The target is a HEPN domain-containing protein from a Saprospiraceae bacterium. Its site combines helices bearing hydrophobic and charged side chains with two loops, one of them notably acidic.

Target sequence: MVNQNVQQLLAEGSDLVHFAEQELTRANEDVVTFLACNNIKRAINNYLSAYIESNGLNTPHNPTPDNLLRMCQSLDKKFANLDFHALSCSHEKGANNFCLEVEHVQECLDLAYMTRNLVIDKIKI

The binder is a 73-residue minibinder that meets this site with two helices.

Starting sequence: MSLKELKELVRKVKRQIKNAEKALIRLKNQADNSGGKFKKYLVDPFNFVYEVKGYMKEEVVRLKKEIAEKEAQ

The predicted pose of the binder on its target:
């Protein structure tokens, strides 16, 4: 049986994914891409944090997808299969640091599904 | 970045500013109609969108300056 905080992190992560999915149902030109991307990154943080806490460990004070992933990798090698390069939202030449492309947001969303599935598979119920 | 690419980028950022303005209205309405449970999932995104909208307006100014410089060459 997973503790209540782990269950809450997973549920909140799924809510954030749902909000990103709803945003992506709009016509491509109307999607608030940076909002969807932010919700997806927060969902990934929640999923990885749920895994870390399910192992009886504390998450870092300033959690990022990268530092959470490193902790997960130290606990289980399967997390090395996740590639978080898709989570970069920096415009290569514009340096605008926010997502403008729906296709990029979709790549981030797919990564969130992969992260959720791995975490759920590895957490004892 | 080419002049054409810069102008297209400005168009995309301006579209996102409009989308952000619409999203602020949606998020406020959703927060006003929701119970306390979902308020934190709506208030934090509202503040985030508001801040990024300001950042995007600054980016348009910067990009327009870059376009003007390239057109002067």
């Amino acid at each position: 049986m997973v503790n209540q905080n782990v269950q809450q992190l997973l549920a909140e992560g799924s809510d954030l994914v749902h909000f990103a999915e709803q945003e992506l149902t709009r016509a491509n030109e109307d999607v608030v891409t940076f909002l969807a991307c932010n919700n997806i990154k927060r969902a990934i943080n929640n999923y990885l944090s749920a895994y870390i806490e399910s192992n009886g460990l504390n998450t870092p004070h300033n959690p990022t997808p990268d530092n959470l992933l490193r902790m997960c990798q130290s606990l289980d090698k399967k997390f090395a299969n996740l590639d978080f390069h898709a989570l970069s939202c920096s415009h290569e030449k514009g340096a605008n640091n926010f997502c403008l492309e729906v296709e990029h947001v979709q790549e981030c969303l797919d990564l969130a599904y992969m992260t959720r599935n791995l975490v759920i598979d590895k957490i004892k119920i | 970045m080419s002049l054409k690419e810069l102008k297209e980028l400005v168009r995309k950022v301006k579209r996102q500013i409009k989308n952000a303005e619409k999203a602020l209205i949606r998020l406020k309405n959703q927060a006003d109609n929701s119970g306390g449970k979902f308020k934190k999932y709506l208030v934090d995104p509202f503040n985030f969108v508001y801040e990024v909208k300001g950042y995007m307006k600054e980016e348009v100014v910067r990009l327009k300056k870059e376009i003007a410089e390239k057109e002067a060459q």

Every structure described here, and every gain, loss or lack of change in binding, is computed rather than measured. Each trial makes one replacement in the binder and is compared with the parent sequence, meaning the best design so far.

How would you describe the impact of Y55T on binding?

Prediction: Negligible, most likely. Y55, on the binder's second helix, rests against target loop residues N96 and F98, whereas threonine only grazes F98. The ring's contacts appear dispensable, and the parent sequence stays as it is.

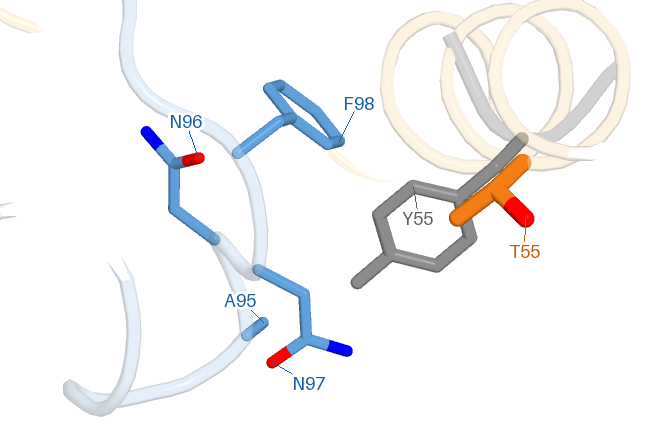
Y55T near target N96 and F98, with the old side chain gray, the new one orange and target residues blue. Throughout, dashed lines are the polar contacts of just the one model drawn; the text goes by what most predictions agree on, which may be fewer bonds.

Is the M1S variant predicted to be an improvement on the parent sequence?

Prediction: No, roughly equal. The binder's first residue lies against target K93, and the shorter serine just brushes E92 and K93. Chain ends are often mobile, which may explain why this contact matters little. M1 stays.

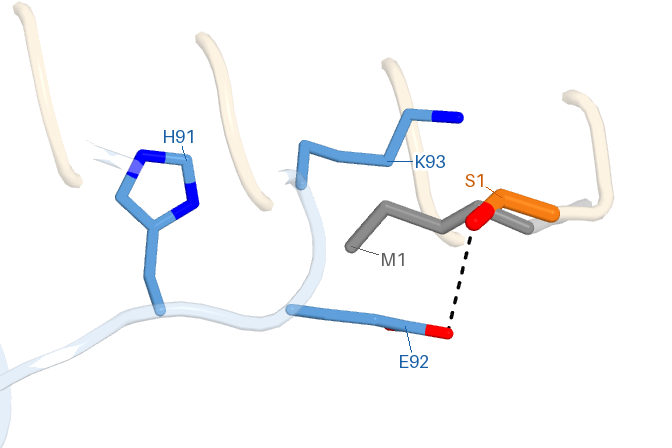
M1S beside target H91, E92 and K93.

Could R26Y weaken the interaction with the target?

Prediction: Yes, it likely does. Binder R26, on the first helix, forms a salt bridge with target E23 and lies against the target's own R26 despite their like charges. Tyrosine makes no lasting contact, suggesting that the bridge and packing outweigh any repulsion. Arginine is retained.

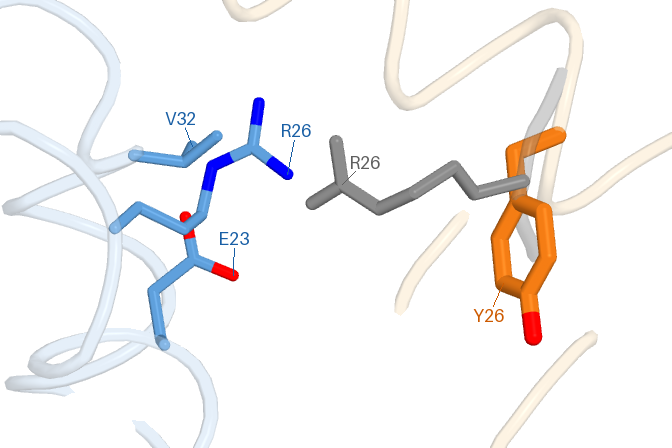
Binder R26Y with target E23, R26 and V32.

True or false: with M56Q, the binder no longer binds the target as well as the parent sequence.

Prediction: True, it should bind less well. On the second helix, both side chains touch target F34 and F98. The difference is probably chemical, since a polar amide is costlier than methionine to bury against aromatic rings. M56 stays.

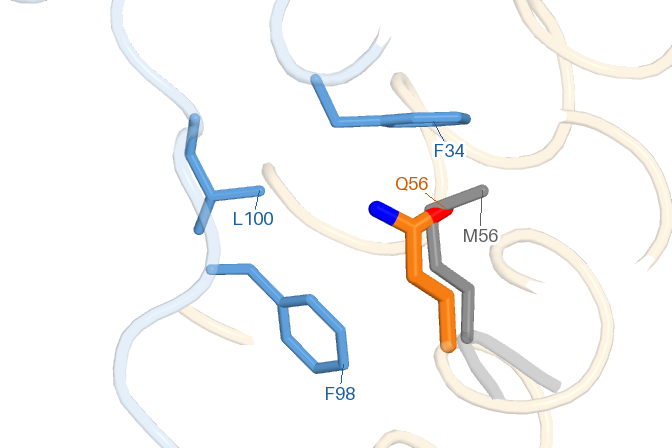
M56Q with target F34, F98 and L100.

Where does R15Q belong: stronger binder, weaker binder, or no change?

Prediction: Stronger binder. R15, on the first helix, forms salt bridges with target E29 and D30, while glutamine hardly reaches E29. Nearby, binder N19 trades its hydrogen bond to the backbone of target E29 for one to that of N28, and settles against E29 and V31. This closer fit may more than repay the lost bridges. R15Q joins the parent sequence.

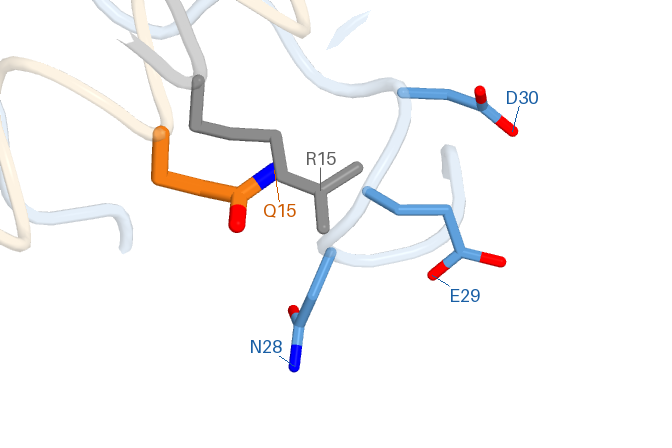
R15Q beside target N28, E29 and D30.

What impact would you expect A23V to have on binding?

Prediction: Strongly negative, most likely. A23, on the first helix, only skims target V32, and valine presses against it. Binder N19 reverts to its earlier hydrogen bond and loses its packing with target E29. Although binder K40 gains a salt bridge to target E12, the branched side chain plausibly crowds the loop. Alanine is kept.

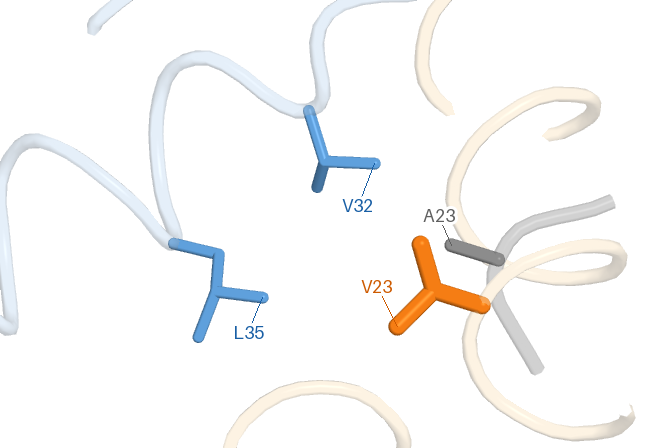
A23V with target V32 and L35.

Would the Y55D variant be expected to improve on the parent sequence?

Prediction: No, about equal. In the current parent sequence, Y55 lies against target E92, K93 and F98. Aspartate keeps only the contact with the oppositely charged K93, and binder K12 loses its packing with target E101. The ring again seems optional, though it stays.

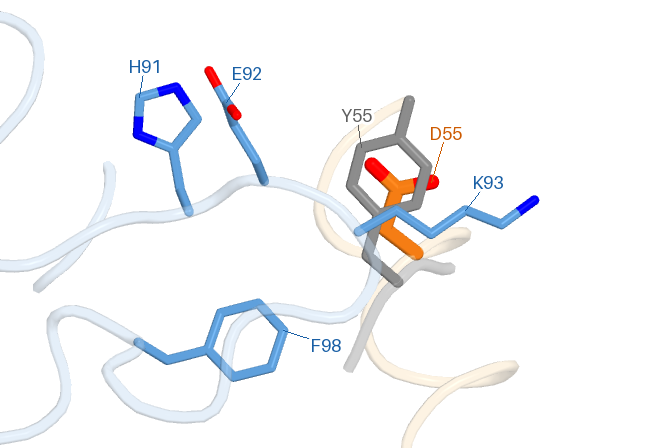
Y55D with target H91, E92, K93 and F98.

Could F48S weaken the interaction with the target?

Prediction: Yes, and probably by a large margin. F48, on the second helix, nestles among target F34, L35, N38 and H91. Serine gives up all of this for a hydrogen bond to target N39, apparently a poor exchange for burying a large hydrophobic ring. F48 remains.

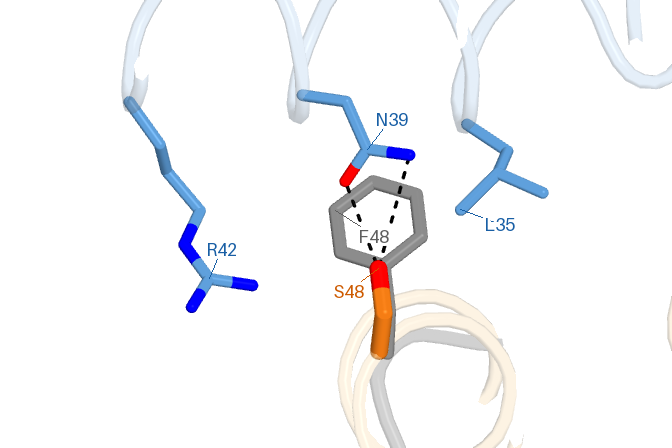
F48S with target L35, N39 and R42, the old binder laid onto the new pose.

True or false: with L27I, the binder holds the target less well than the parent sequence does.

Prediction: False; it should bind about as well. Either side chain at this first-helix position makes only glancing contact with target L35. Binder V43 loses its packing with target R42 at no evident cost, and L27 stays.

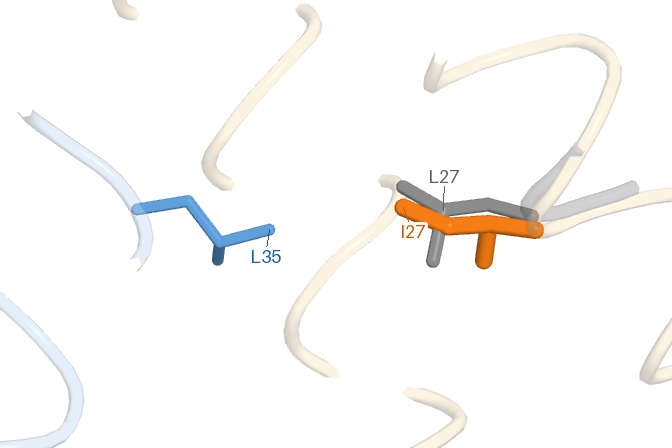
L27I near target L35.

Which bin fits E58L: stronger binder, weaker binder, or no change?

Prediction: No change. E58, on the second helix, scarcely reaches target K93, and leucine finds no stable partner. A hydrophobic side chain presumably adds nothing without a surface to cover, so E58 remains.

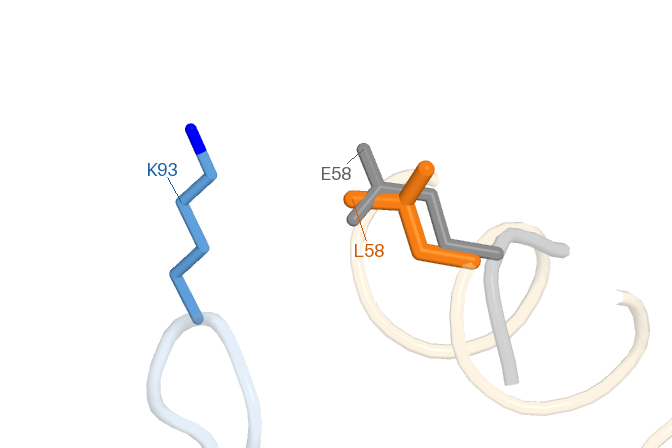
E58L near target K93.

How would you describe the impact of N19Y on binding?

Prediction: Very negative, most likely. From the first helix, N19 hydrogen-bonds to the backbone of target N28 and V31 and fits against E29, D30 and V31. Tyrosine leans on N28 and E29 without those bonds. Hydrogen bonds from binder K22 to the target E29 backbone and from binder Y41 to target D15 also disappear. The ring seems too bulky for this loop, and N19 is kept.

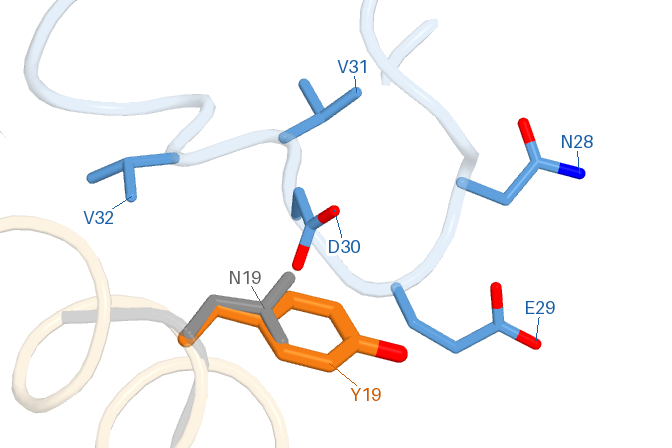
N19Y beside the target loop from N28 to V32.

Is the N19D variant predicted to improve on the parent sequence?

Prediction: No, a large step backward. Aspartate is nearly the size of asparagine, yet it loses the backbone bonds and only grazes target E29 through V32. It lacks the amide's hydrogen-bond donor and brings negative charge toward E29 and D30, and either could account for the loss. N19 stays.

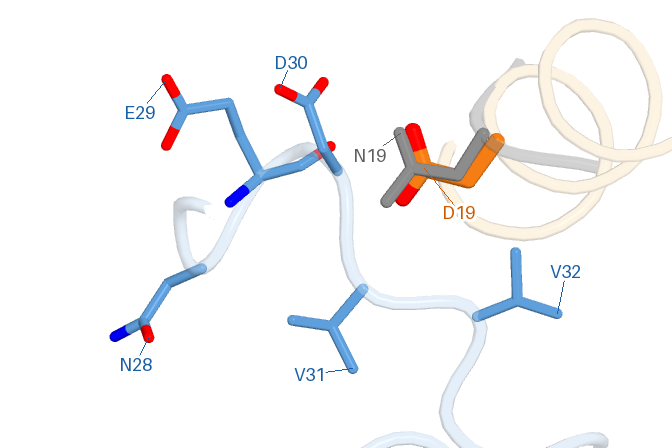
N19D with target N28, E29, D30, V31 and V32.

Might K12Q weaken the interaction with the target?

Prediction: Unlikely; it should stay similar. K12, on the first helix, lies against target E101 and forms a salt bridge with it, while glutamine just brushes L100 and E101. Water competes for such charges, which may be why the bridge adds little. The parent sequence keeps K12.

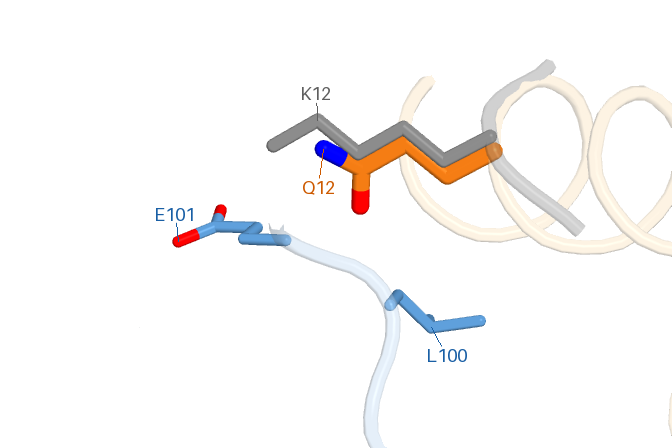
K12Q near target L100 and E101.

True or false: with V52Y, the binder no longer binds the target as well as the parent sequence.

Prediction: True, it is expected to bind less well. V52, on the second helix, meets target F34, H91 and F98, as does tyrosine. Elsewhere, binder V13 gains contact with target F98 and binder K40 bridges to target E12, while binder Y41, L42 and V43 lose their packing with target E12, F19 and R42, respectively. The larger ring may overfill a space that suits valine, and V52 is retained.

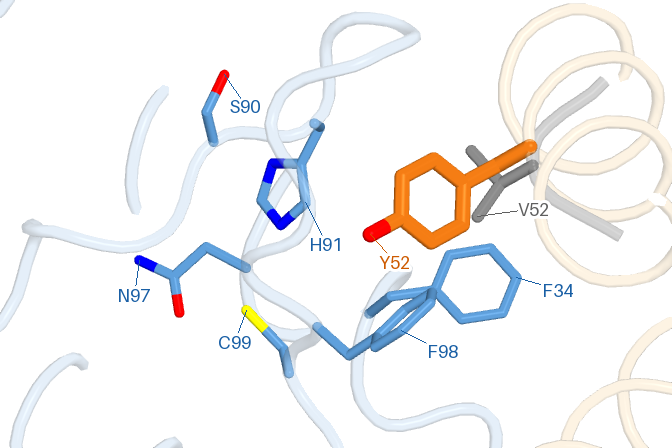
V52Y among target residues including F34, H91 and F98.

How would you sort Y55N: stronger binder, weaker binder, or no change?

Prediction: No change. Asparagine keeps tyrosine's contacts with target K93 and F98, gives up E92 and adds a hydrogen bond to the H91 backbone. Like threonine and aspartate, it points to a tolerant position. Y55 stays.

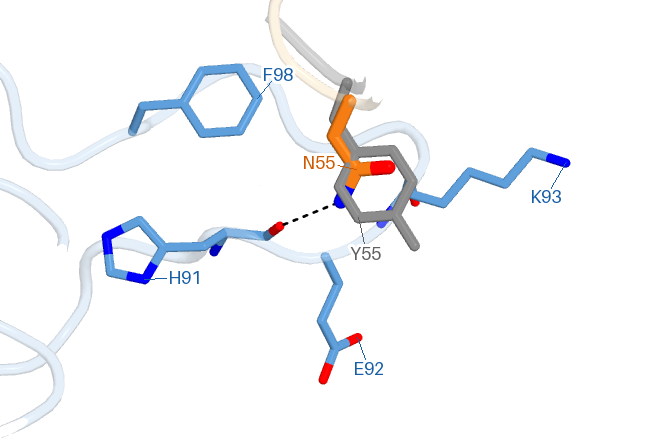
Y55N with target H91, E92, K93 and F98.

What impact would you expect Q30L to have on binding?

Prediction: Negligible, most likely. Neither side chain at this first-helix position holds a contact with the target, and Q30 stays. Binder Y41, L42 and V43 lose the same packing as with V52Y, which suggests that those losses alone do not explain that earlier setback.

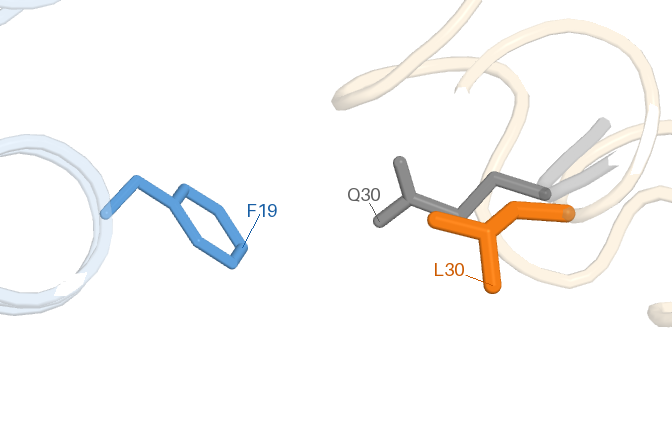
Q30L with target F19.

Would the P45M variant be expected to improve on the parent sequence?

Prediction: Yes, an improvement. P45, on the second helix, hardly reaches target L35, whereas methionine lies against both F19 and L35. Covering this hydrophobic patch is the likely benefit, and removing a proline may also steady the helix. Binder Y41, L42 and V43 again lose their packing with target E12, F19 and R42. P45M is carried forward alongside R15Q.

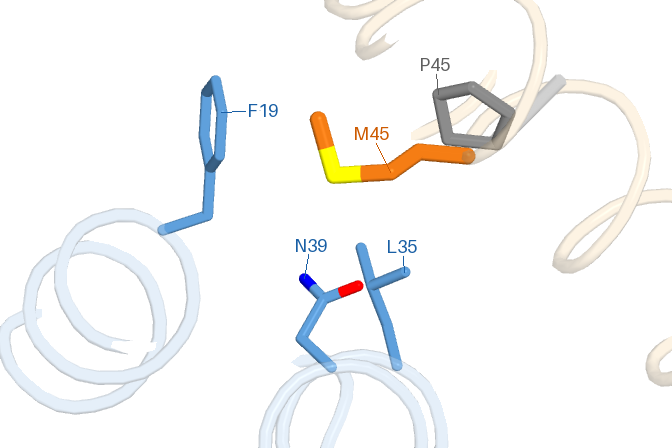
P45M with target F19, L35 and N39.

Could D44L weaken the interaction with the target?

Prediction: Unlikely; it should be much the same. On the second helix, aspartate and leucine both merely skim target R42. Binder K37 gains a salt bridge to target D15, and binder R62 a hydrogen bond to the target A95 backbone, but the contacts do not explain why neither helps. D44 remains.

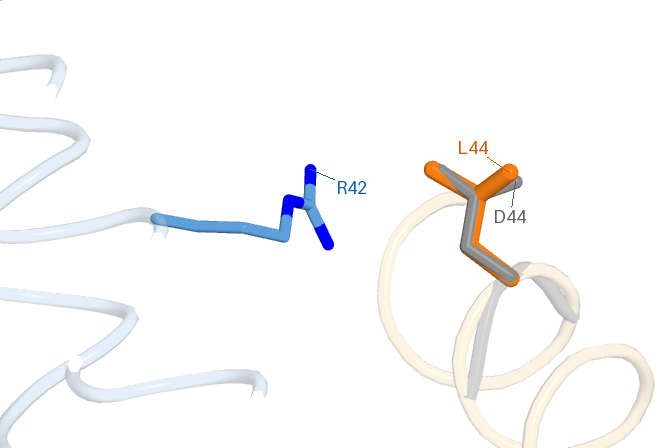
D44L near target R42.

True or false: with M56L, the binder holds the target less well than the parent sequence does.

Prediction: False; it should bind about as well. Leucine covers target F34 and F98 as methionine does, though binder E59 loses its packing with target N96. Set beside M56Q, this suggests that hydrophobic character matters more here than exact shape. M56 stays.

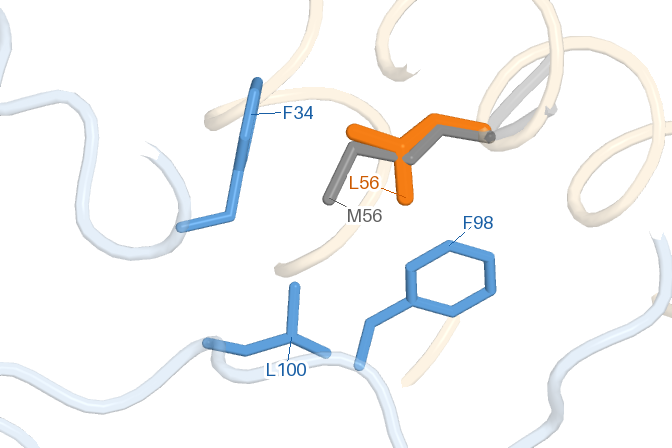
M56L with target F34, F98 and L100.

Which design comes out best overall?

The design carrying R15Q and P45M is predicted to bind far better than the starting one, and its interface is modelled with confidence.

Final sequence: MSLKELKELVRKVKQQIKNAEKALIRLKNQADNSGGKFKKYLVDMFNFVYEVKGYMKEEVVRLKKEIAEKEAQ

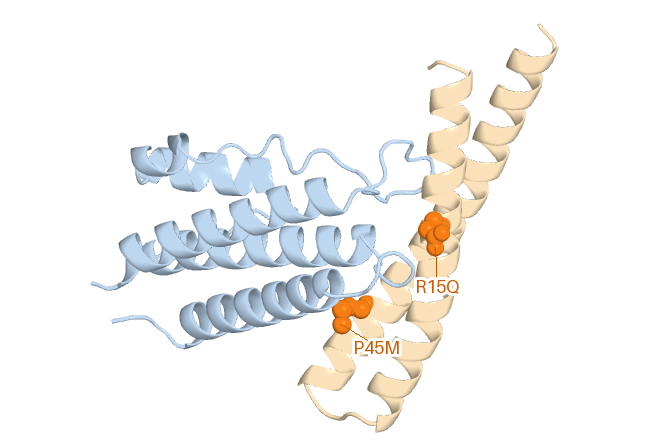
The final complex, with the target pale blue, the binder pale orange and the R15Q and P45M side chains as orange spheres.

What does this target want from a binder?

The predictions favor a hydrophobic face on the binder's second helix, laid over target F19, L35, F34 and F98. That means a long nonpolar side chain such as methionine at 45, a large ring at 48, a compact residue such as valine at 52, and methionine or leucine at 56.

On the first helix, they favor asparagine at 19 to hydrogen-bond to the backbone of the target's acidic loop, with glutamine rather than arginine at 15 and a small alanine at 23. Arginine at 26 supplies a salt bridge to target E23. Binder Q16 also hydrogen-bonds to target V31 and T33, though no trial tests its importance.

The changes to avoid, by these predictions, are polar side chains at binder positions 48 and 56, added bulk at 23 and 52, a bulky or acidic residue at 19, and loss of the arginine at 26. The replacements tried at 1, 12, 27, 30, 44, 55 and 58 make little difference. Salt bridges seem to vary in value, while a close fit to the acidic loop and uncrowded hydrophobic packing are favored more consistently.